# Mutations at the interface of an antibody Fv and a DUF4625 protein

The starting design is an antibody Fv modeled against a DUF4625 domain-containing protein from an Ignavibacteria bacterium.

Target: MRMILISFFLPLLFLSCSREKQVDFRIYDLDIYSIPIDEESTQQEVYASAKVEGFKTISENGNYKFHILLEADLITPDNKVVQSIARLDTTGVQSEKFGKYLNLEVSFILDEKYPLGKYQILLRGKDLMNNKVSEKRQEFTLD

Starting design: VH: EVQLQESGAELMKPGASVKISCKATGYASISNGFEWIKQRPGHSLEWIGEINPKSGTTYYNEKVKGKVTFTADASSNTAYMQLSSLTSEDSAVYYCARAAFGHVYWGQGTTLTVSS VL: DIELTQSPATLSVTPGDSVSLSCRASQSVVSNLHWYQQKSHESPRLLIKYASQSLSGIPSRFSGSGSGTDFTLSINSVETEDFGVYFCQQKLYSPSTFGGGTKLDIK

Structure prediction before any mutation:
């Protein structure tokens, strides 16, 4: 009786003491901007940067590891969709635990055939450690 | 055109609390949060953390856990950083910063001096 | 936390010289490494984003290169207005971290 009570208390204590707040896998703080490829070019490189948190890490041989896929879809002013116009497949390995989030970026080139106007980026993330997904949509102006 | 204006210099006694403000003007629809950076005399820049005024999401450097509290007022586009239980180690210039339009905009810095 | 090691700590040059400033990360930050200039009593000013991306309003004599752990800021033909302290920053991993700086002095 007494030894069983100690055993039940011990697991609850460890669960309470070691349990960190779990945050769902998500993409946030999406910032979209463009810069000319060079000083004379009409082509622009579009960058989509975001924070990614809630990714799963695995522990192996004293290291922590994550694996994340980001893809961007472009929605044109006339509502055409260019799927997976940019892609980032990234991993990280280190001896310390990772911080709360990663700052990740994808980019792609728009040549002069893309009209000026309002576009959207759909940034799609996948946690390749557990297959959870998240996405974030944001408008930007090409001008 | 984006500008960040911080509150003025502060002279404080040990053990007190202080609240530093950072008001953004020039474009109100920026989605990125406000970052806070500390610079002690003779030291490099130290990232303290950030707050997104729209979501209220905050992130703190573990080194400042329990020292710093962020708040924000989305309607006035103003972020606040409160430092508590001040010591001489808190004497520094505190910057706010905000990424927007491919740039990072910085406030002018708030000098905090903590002396007995 | 990601440690950024900048070298040299001080670099003394004559206007017109070309210089290279080094930043080494304790582990790969891919290309999420940014360069700032800070003049005395001023806020930091972003010079180079994502290792090598140029910014409007920054003189073209500033350029960046590198990826992974080894990064370089190059200043072609230093001008008197360029003297100050230069910092690198990684933003891939939270918390974001800065290097110790390189002071660019007039010889």
């Amino acid at each position: 009786m007494r030894m069983i009570l100690i055993s039940f208390f011990l697991p609850l204590l460890f669960l309470s003491c070691s349990r960190e707040k779990q945050v769902d896998f998500r993409i946030y703080d999406l910032d979209i901007y463009s810069i000319p490829i060079d000083e004379e070019s009409t082509q622009q490189e579009v960058y989509a940067s975001a924070k990614v948190e809630g990714f799963k890490t695995i522990s192996e041989n004293g290291n922590y590891k994550f694996h994340i896929l980001l893809e961007a879809d472009l929605i044109t002013p006339d509502n055409k969709v260019v799927q997976s116009i940019a892609r980032l497949d990234t991993t990280g390995v280190q001896s310390e635990k990772f911080g709360k989030y990663l700052n990740l970026e994808v980019s792609f080139i728009l040549d002069e055939k893309y009209p000026l106007g309002k576009y959207q980026i759909l940034l799609r993330g996948k946690d390749l450690m557990n297959n959870k997904v998240s996405e974030k949509r944001q408008e930007f102006t090409l001008d | 055109e984006v500008q960040l204006q911080e509150s003025g210099a502060e002279l404080m006694k040990p053990g007190a609390s202080v609240k530093i403000s950072c008001k953004a003007t020039g474009y109100a629809s920026i989605s990125n949060g406000f970052e806070w950076i500390k610079q002690r005399p003779g030291h490099s820049l130290e990232w303290i953390g950030e707050i997104n005024p729209k979501s209220g999401t905050t992130y703190y450097n573990e080194k400042v856990k329990g020292k710093v509290t962020f708040t924000a007022d989305a309607s006035s586009n103003t972020a606040y950083m409160q430092l508590s239980s001040l010591t001489s180690e808190d004497s520094a210039v505190y910057y706010c910063a905000r990424a927007a339009f491919g740039h990072v905009y910085w406030g002018q810095g708030t000098t905090l001096t903590v002396s007995s | 936390d990601i440690e950024l090691t900048q070298s040299p700590a001080t670099l003394s040059v004559t206007p017109g010289d070309s210089v290279s400033l080094s930043c080494r990360a304790s582990q790969s930050v891919v290309s999420n490494l940014h360069w700032y200039q800070q003049k005395s009593h001023e806020s930091p000013r972003l010079l180079i984003k994502y290792a090598s991306q140029s910014l409007s309003g920054i003189p073209s004599r500033f350029s960046g290169s590198g990826s992974g752990t080894d990064f370089t800021l190059s200043i072609n033909s230093v001008e008197t207005e360029d003297f100050g302290v230069y910092f690198c920053q990684q933003k891939l991993y939270s918390p974001s971290t800065f290097g110790g700086g390189t002071k660019l002095d007039i010889k």

Every binding verdict comes from a prediction, and structures and outcomes alike are computed rather than measured. Numbering is sequential along each chain, and binder residues are marked VH or VL.

The Fv sits mainly on the target's strands. VH Glu50 forms a salt bridge with target Lys51, VH Asn52 hydrogen-bonds to target Asp29, and VH Tyr59 lies against target Lys100 and Tyr101. VL residues 91 to 94 run along target Tyr101 to Asn103, while VL Tyr50 rests on target Glu105.

## 1. VH A99W and VL K91I

This pair of mutations pushes predicted binding sharply downward. In the parent sequence, VH Ala99 has no steady contact and the VL Lys91 backbone hydrogen-bonds to target Asn103. The mutant cannot be placed reliably, so the contacts do not identify a cause.

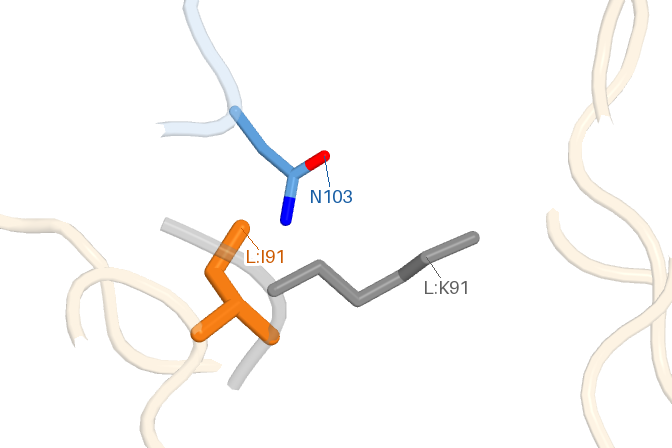
VL K91I is shown near target Asn103, with the old side chain gray, the new one orange and the target residue blue. In every panel, a dashed line is a polar contact in that particular model; some don't hold up in repeat predictions, and the text doesn't count them.

## 2. VL Y93A

For VL Y93A, the computed binding verdict is unfavorable. This CDR-L3 tyrosine nestles against target Phe66, Phe98 and Leu102, whereas alanine only grazes the area. The hydrophobic patch probably needs a large side chain to cover it.

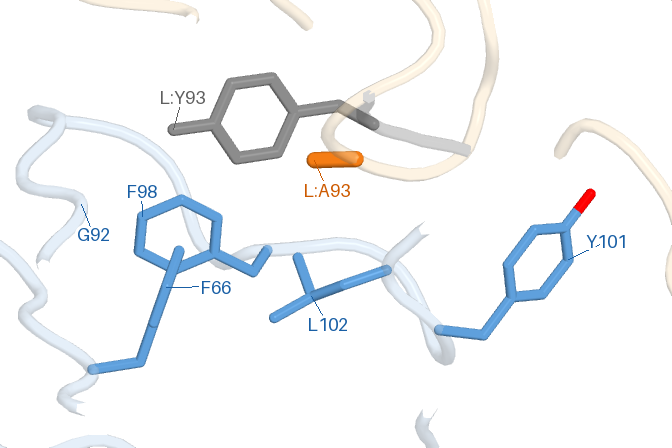
VL Y93A is shown with target Phe66, Phe98, Tyr101 and Leu102.

## 3. VL Y50F

When VL Y50F is modeled, the complex is strongly destabilized. The CDR-L2 tyrosine lies against target Glu105, and the mutant has no dependable pose. Only a hydroxyl is removed, which suggests that the carboxylate favors a polar neighbor.

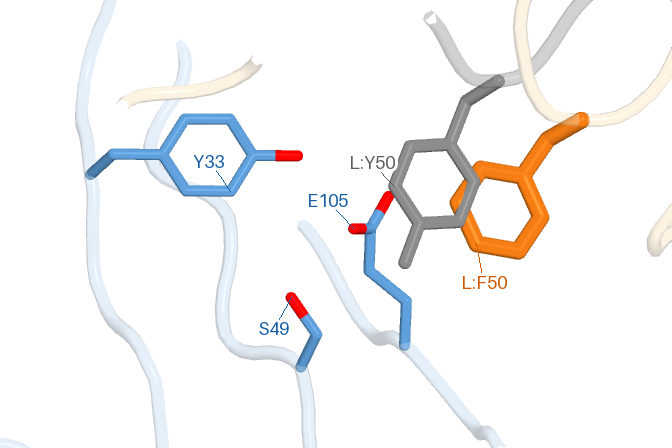
VL Y50F is shown with target Tyr33, Ser49 and Glu105.

## 4. VH E50Y

VH E50Y lowers predicted binding. Despite the like charge of nearby target Asp29, this CDR-H2 glutamate pairs with target Lys51 and hydrogen-bonds to target Tyr101. The mutant's placement is uncertain, but tyrosine's inability to form the salt bridge may explain the decline.

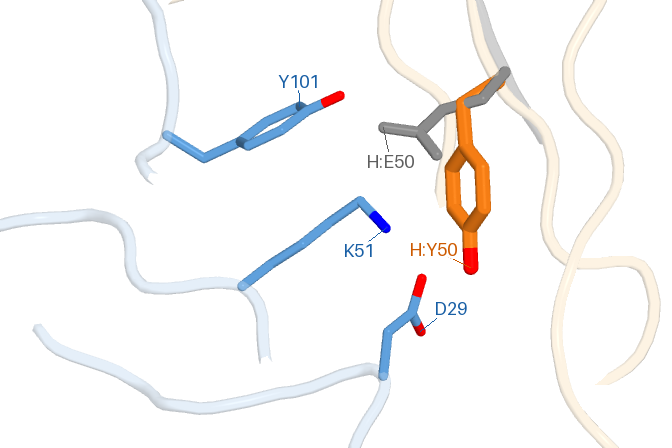
VH E50Y is laid onto the earlier pose beside target Asp29, Lys51 and Tyr101.

## 5. VH T57N and VH F101G

The predicted verdict on these two mutations is favorable, and the mutant becomes the parent sequence. VH Thr57 only brushes target Arg26, whereas asparagine contacts target Asp29 and hydrogen-bonds to it. In CDR-H3, VH residue 101 makes only glancing contacts before and after.

The pose shifts, adding hydrogen bonds to target Asp29 and Asp31. VH Glu50 loses its bond to target Tyr101 but escapes the like charge of target Asp29. Better pairing with the aspartates plausibly helps, though neither mutation is isolated.

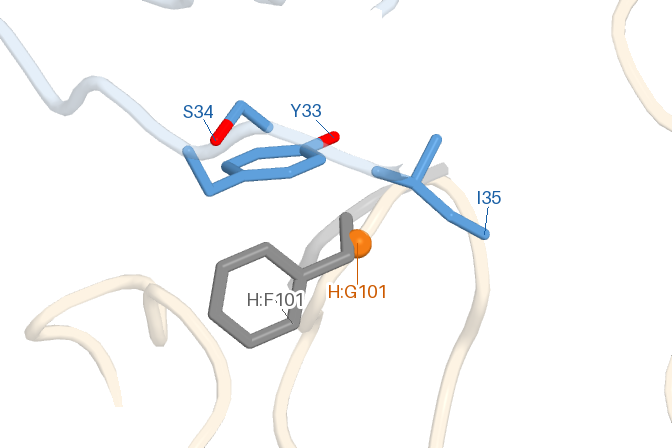
VH F101G is shown with target Tyr33, Ser34 and Ile35, the old binder laid onto the new pose.

## 6. VH S55T, VH Y59W and VL S94T

Modeling these three mutations greatly destabilizes the complex. In the parent sequence, VH Ser55 and VH Tyr59 hydrogen-bond to target Asp29, and VL Ser94 to target Tyr101. Each replacement is larger and may crowd the interface, but no trustworthy pose emerges to confirm this.

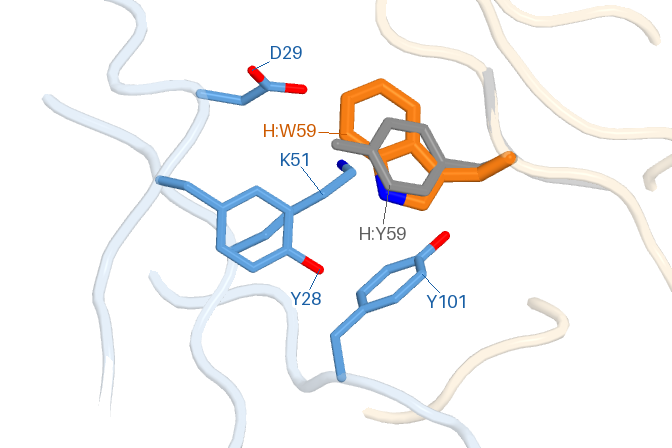
VH Y59W is laid onto the earlier pose beside target Tyr28, Asp29, Lys51 and Tyr101.

## 7. VL K91H

VL K91H pushes predicted binding upward and is carried forward. Histidine keeps the backbone hydrogen bond to target Asn103 and adds packing against it, so the compact ring probably fits better than flexible lysine. Elsewhere, VH Ala100, VH Val104 and VL Ser56 gain contacts with target Tyr33, Ile35 and Ile37, respectively.

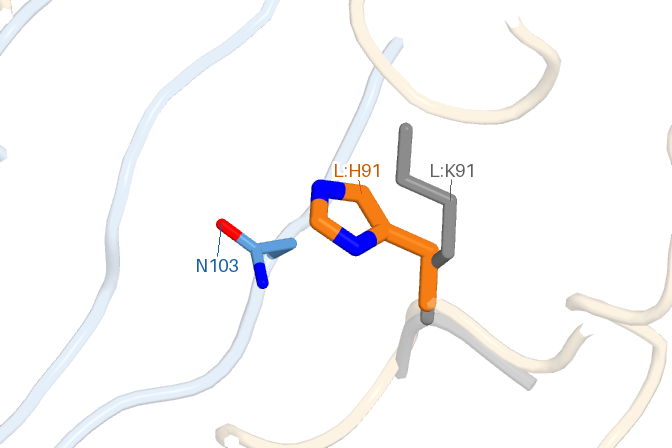
VL K91H is shown with target Asn103.

## 8. VH N57I and VH A100G

For this pair, the computed verdict is unfavorable. Isoleucine cannot reproduce the asparagine's hydrogen bond to target Asp29 and merely skims target Arg26. With glycine, VH residue 100 loses its backbone bond to target Tyr33, and the pose shifts. Either loss could contribute.

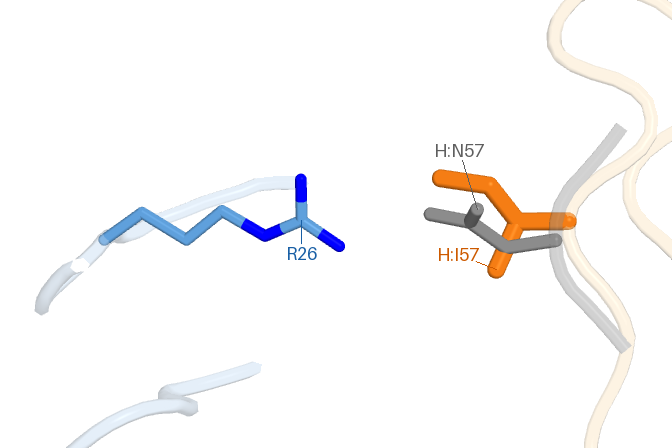
VH N57I is shown near target Arg26, the old binder laid onto the new pose.

## 9. VL L92Y and VL S94A

When both mutations are modeled, the complex is destabilized. Tyrosine keeps the leucine's contacts and adds target Phe66, Thr90 and Leu104, while alanine bonds to target Tyr101 through the backbone. However, the Fv shifts and some VH contacts with target Asp29, Asp31 and Tyr33 disappear, perhaps outweighing the local gains.

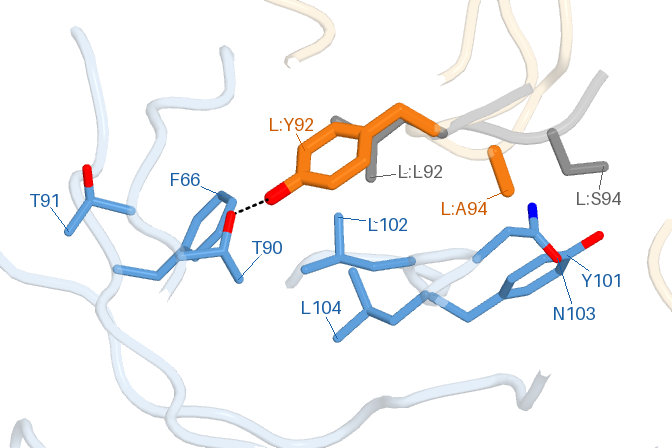
VL L92Y and VL S94A are shown with target Phe66, Thr90 and Tyr101 to Leu104.

## 10. VH N57I and VH A99W

Together, these mutations drive predicted binding far downward. VH residue 57 lets go of target Asp29, and tryptophan scarcely meets target Tyr33, against which VH Ala99 packs in the parent sequence. The pose moves, and VH Ser55 also loses target Asp29. Lost polarity and added bulk may both matter.

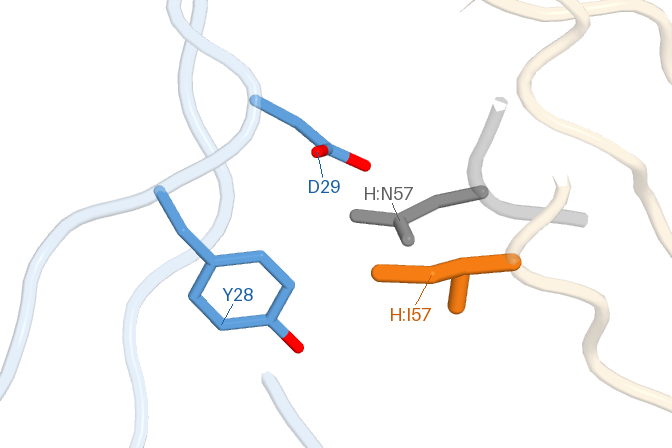
VH N57I is shown with target Tyr28 and Asp29.

## 11. VH Y59R and VL Y50F

The predicted verdict on this combination is strongly unfavorable, with no reliable pose. VH Tyr59 normally lies against target Tyr28, Lys51 and Tyr101, where arginine might be repelled by the lysine. VL Tyr50 now hydrogen-bonds to target Glu105, and since VL Y50F alone is damaging in mutant 3, it could account for much of the decline.

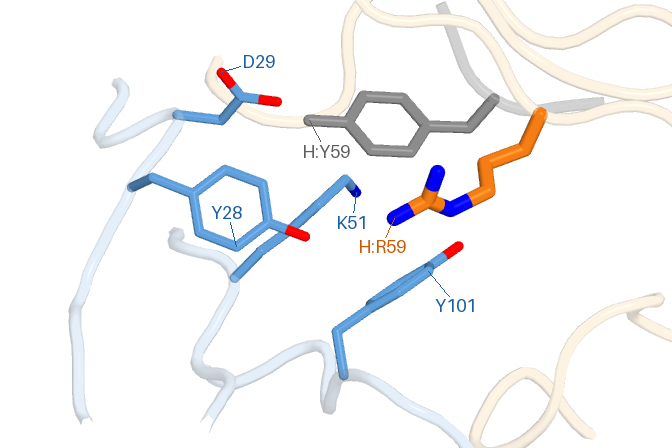
VH Y59R is shown with target Tyr28, Asp29, Lys51 and Tyr101.

## 12. VH Y59I and VL N32D

With these mutations, the modeled complex is greatly destabilized. Isoleucine still touches target Lys51 and Tyr101 but loses target Tyr28 and Asp29. In CDR-L1, aspartate gives up the asparagine's hydrogen bond to the target Asn103 backbone, possibly because its side chain lacks a donor. The two effects cannot be separated.

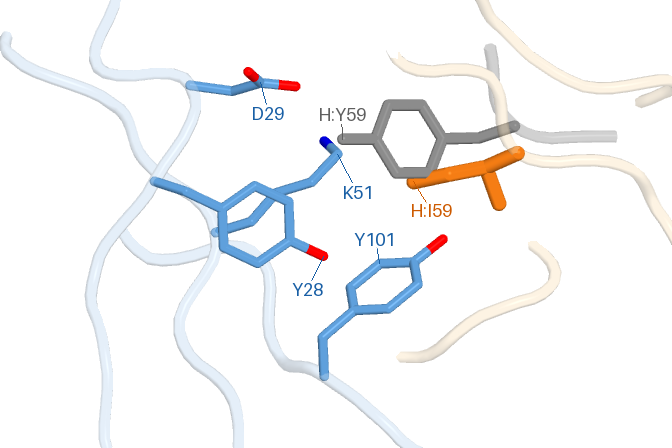
VH Y59I is shown with target Tyr28, Asp29, Lys51 and Tyr101.

## 13. VL V30Y

VL V30Y moves predicted binding downward. The CDR-L1 valine rests on target Thr90, whereas tyrosine covers target Thr91 and Gly92 and bonds to the target Val93 backbone. Contacts elsewhere are both gained and lost, so they do not clearly explain the result.

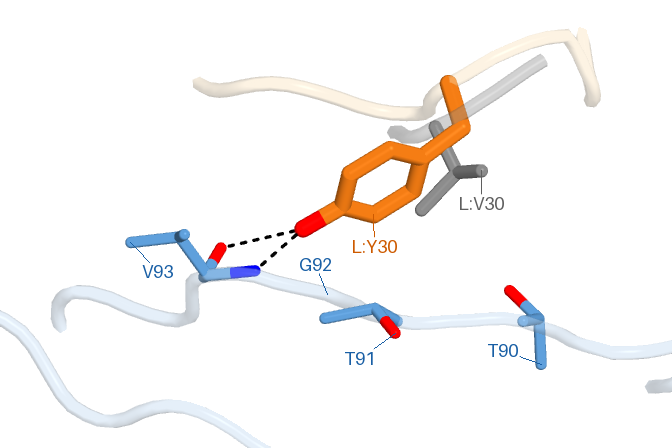
VL V30Y is shown with target Thr90 to Val93.

## 14. VH Y59S

For VH Y59S, the computed binding verdict is unfavorable. Serine keeps only the contact with target Tyr101, giving up target Tyr28, Asp29 and Lys51 as the pose shifts. Tyrosine's ring and hydroxyl appear to span this site particularly well, consistent with the declines of mutants carrying tryptophan, arginine or isoleucine here.

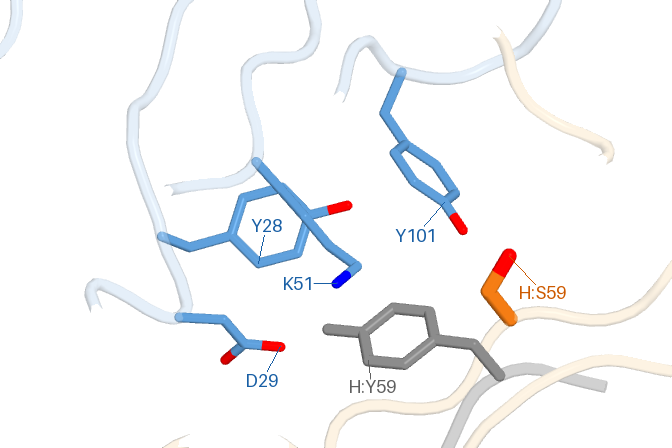
VH Y59S is shown with target Tyr28, Asp29, Lys51 and Tyr101.

## 15. VL S56N

When VL S56N is modeled, the complex is essentially unaffected, and the parent sequence stays. This CDR-L2 position trades a hydrogen bond to the target Ile37 backbone for packing against target Ile37 and Asp38, apparently an even exchange.

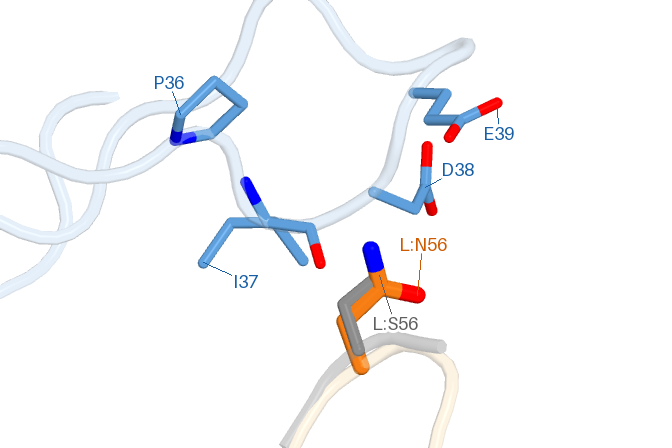
VL S56N is shown with target Pro36 to Glu39.

## 16. VH S29G, VH A100P and VL S94G

These three mutations push predicted binding upward and are kept. Proline replaces a backbone hydrogen bond to target Tyr33 with packing against target Tyr33, Ile35 and Tyr47, and neighboring VH Gly101 gains a backbone bond to target Glu105. VH S29G sheds only faint contacts. VL S94G loses packing against target Tyr101 but bonds to it backbone to backbone. Proline's nonpolar ring plausibly suits its aromatic and aliphatic neighbors, although no single mutation can be credited.

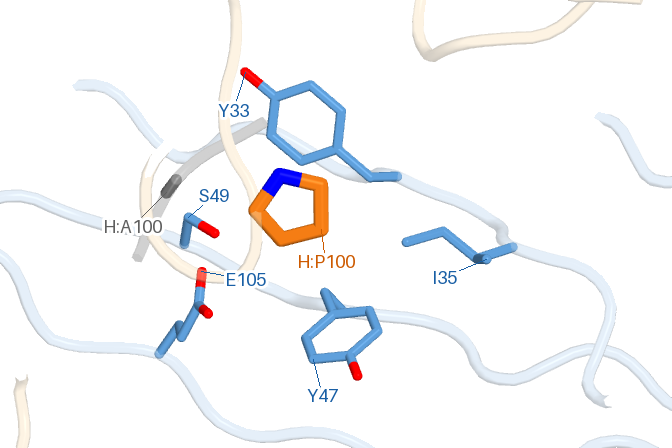
VH A100P is shown with target Tyr33, Ile35, Tyr47 and Glu105.

## The resulting design and what the target favors

Mutant 16 is the best design, with a confidently modeled interface and far better predicted binding than the start. It carries VH S29G, T57N, A100P and F101G, together with VL K91H and S94G.

Final design: VH: EVQLQESGAELMKPGASVKISCKATGYAGISNGFEWIKQRPGHSLEWIGEINPKSGNTYYNEKVKGKVTFTADASSNTAYMQLSSLTSEDSAVYYCARAPGGHVYWGQGTTLTVSS VL: DIELTQSPATLSVTPGDSVSLSCRASQSVVSNLHWYQQKSHESPRLLIKYASQSLSGIPSRFSGSGSGTDFTLSINSVETEDFGVYFCQQHLYGPSTFGGGTKLDIK

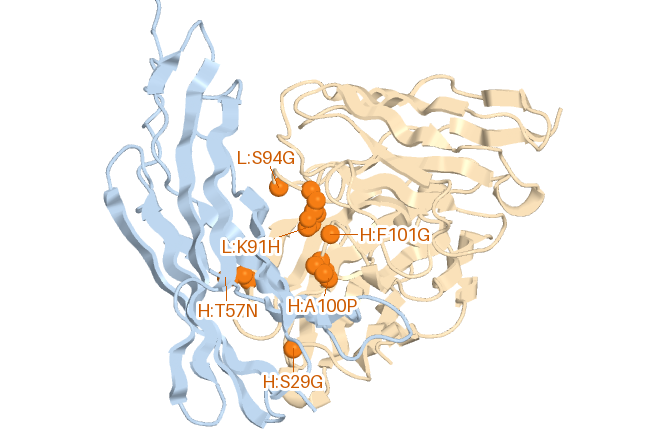
The whole final complex is shown with the target pale blue, the binder pale orange and the side chains that differ from the start as orange spheres.

The predictions favor polar partners for the target's charged residues: glutamate at VH 50 for target Lys51, serine and asparagine at VH 55 and 57 for target Asp29, and tyrosine at VL 50 for target Glu105. For packing, they favor tyrosines at VH 59 and VL 93, and histidine at VL 91, where CDR-L3 makes backbone bonds along a target strand. They also favor a compact Ala99, Pro100 and Gly101 in VH near target Tyr33, and glycine at VL 94, although these preferences, like those at VH 55 and 57, rest on combined mutations.

The predictions disfavor removing those polar groups or trimming the tyrosines. They also disfavor mutants with bulky aromatics at VH 99, VL 30 or VL 92, even where the larger ring adds local contacts.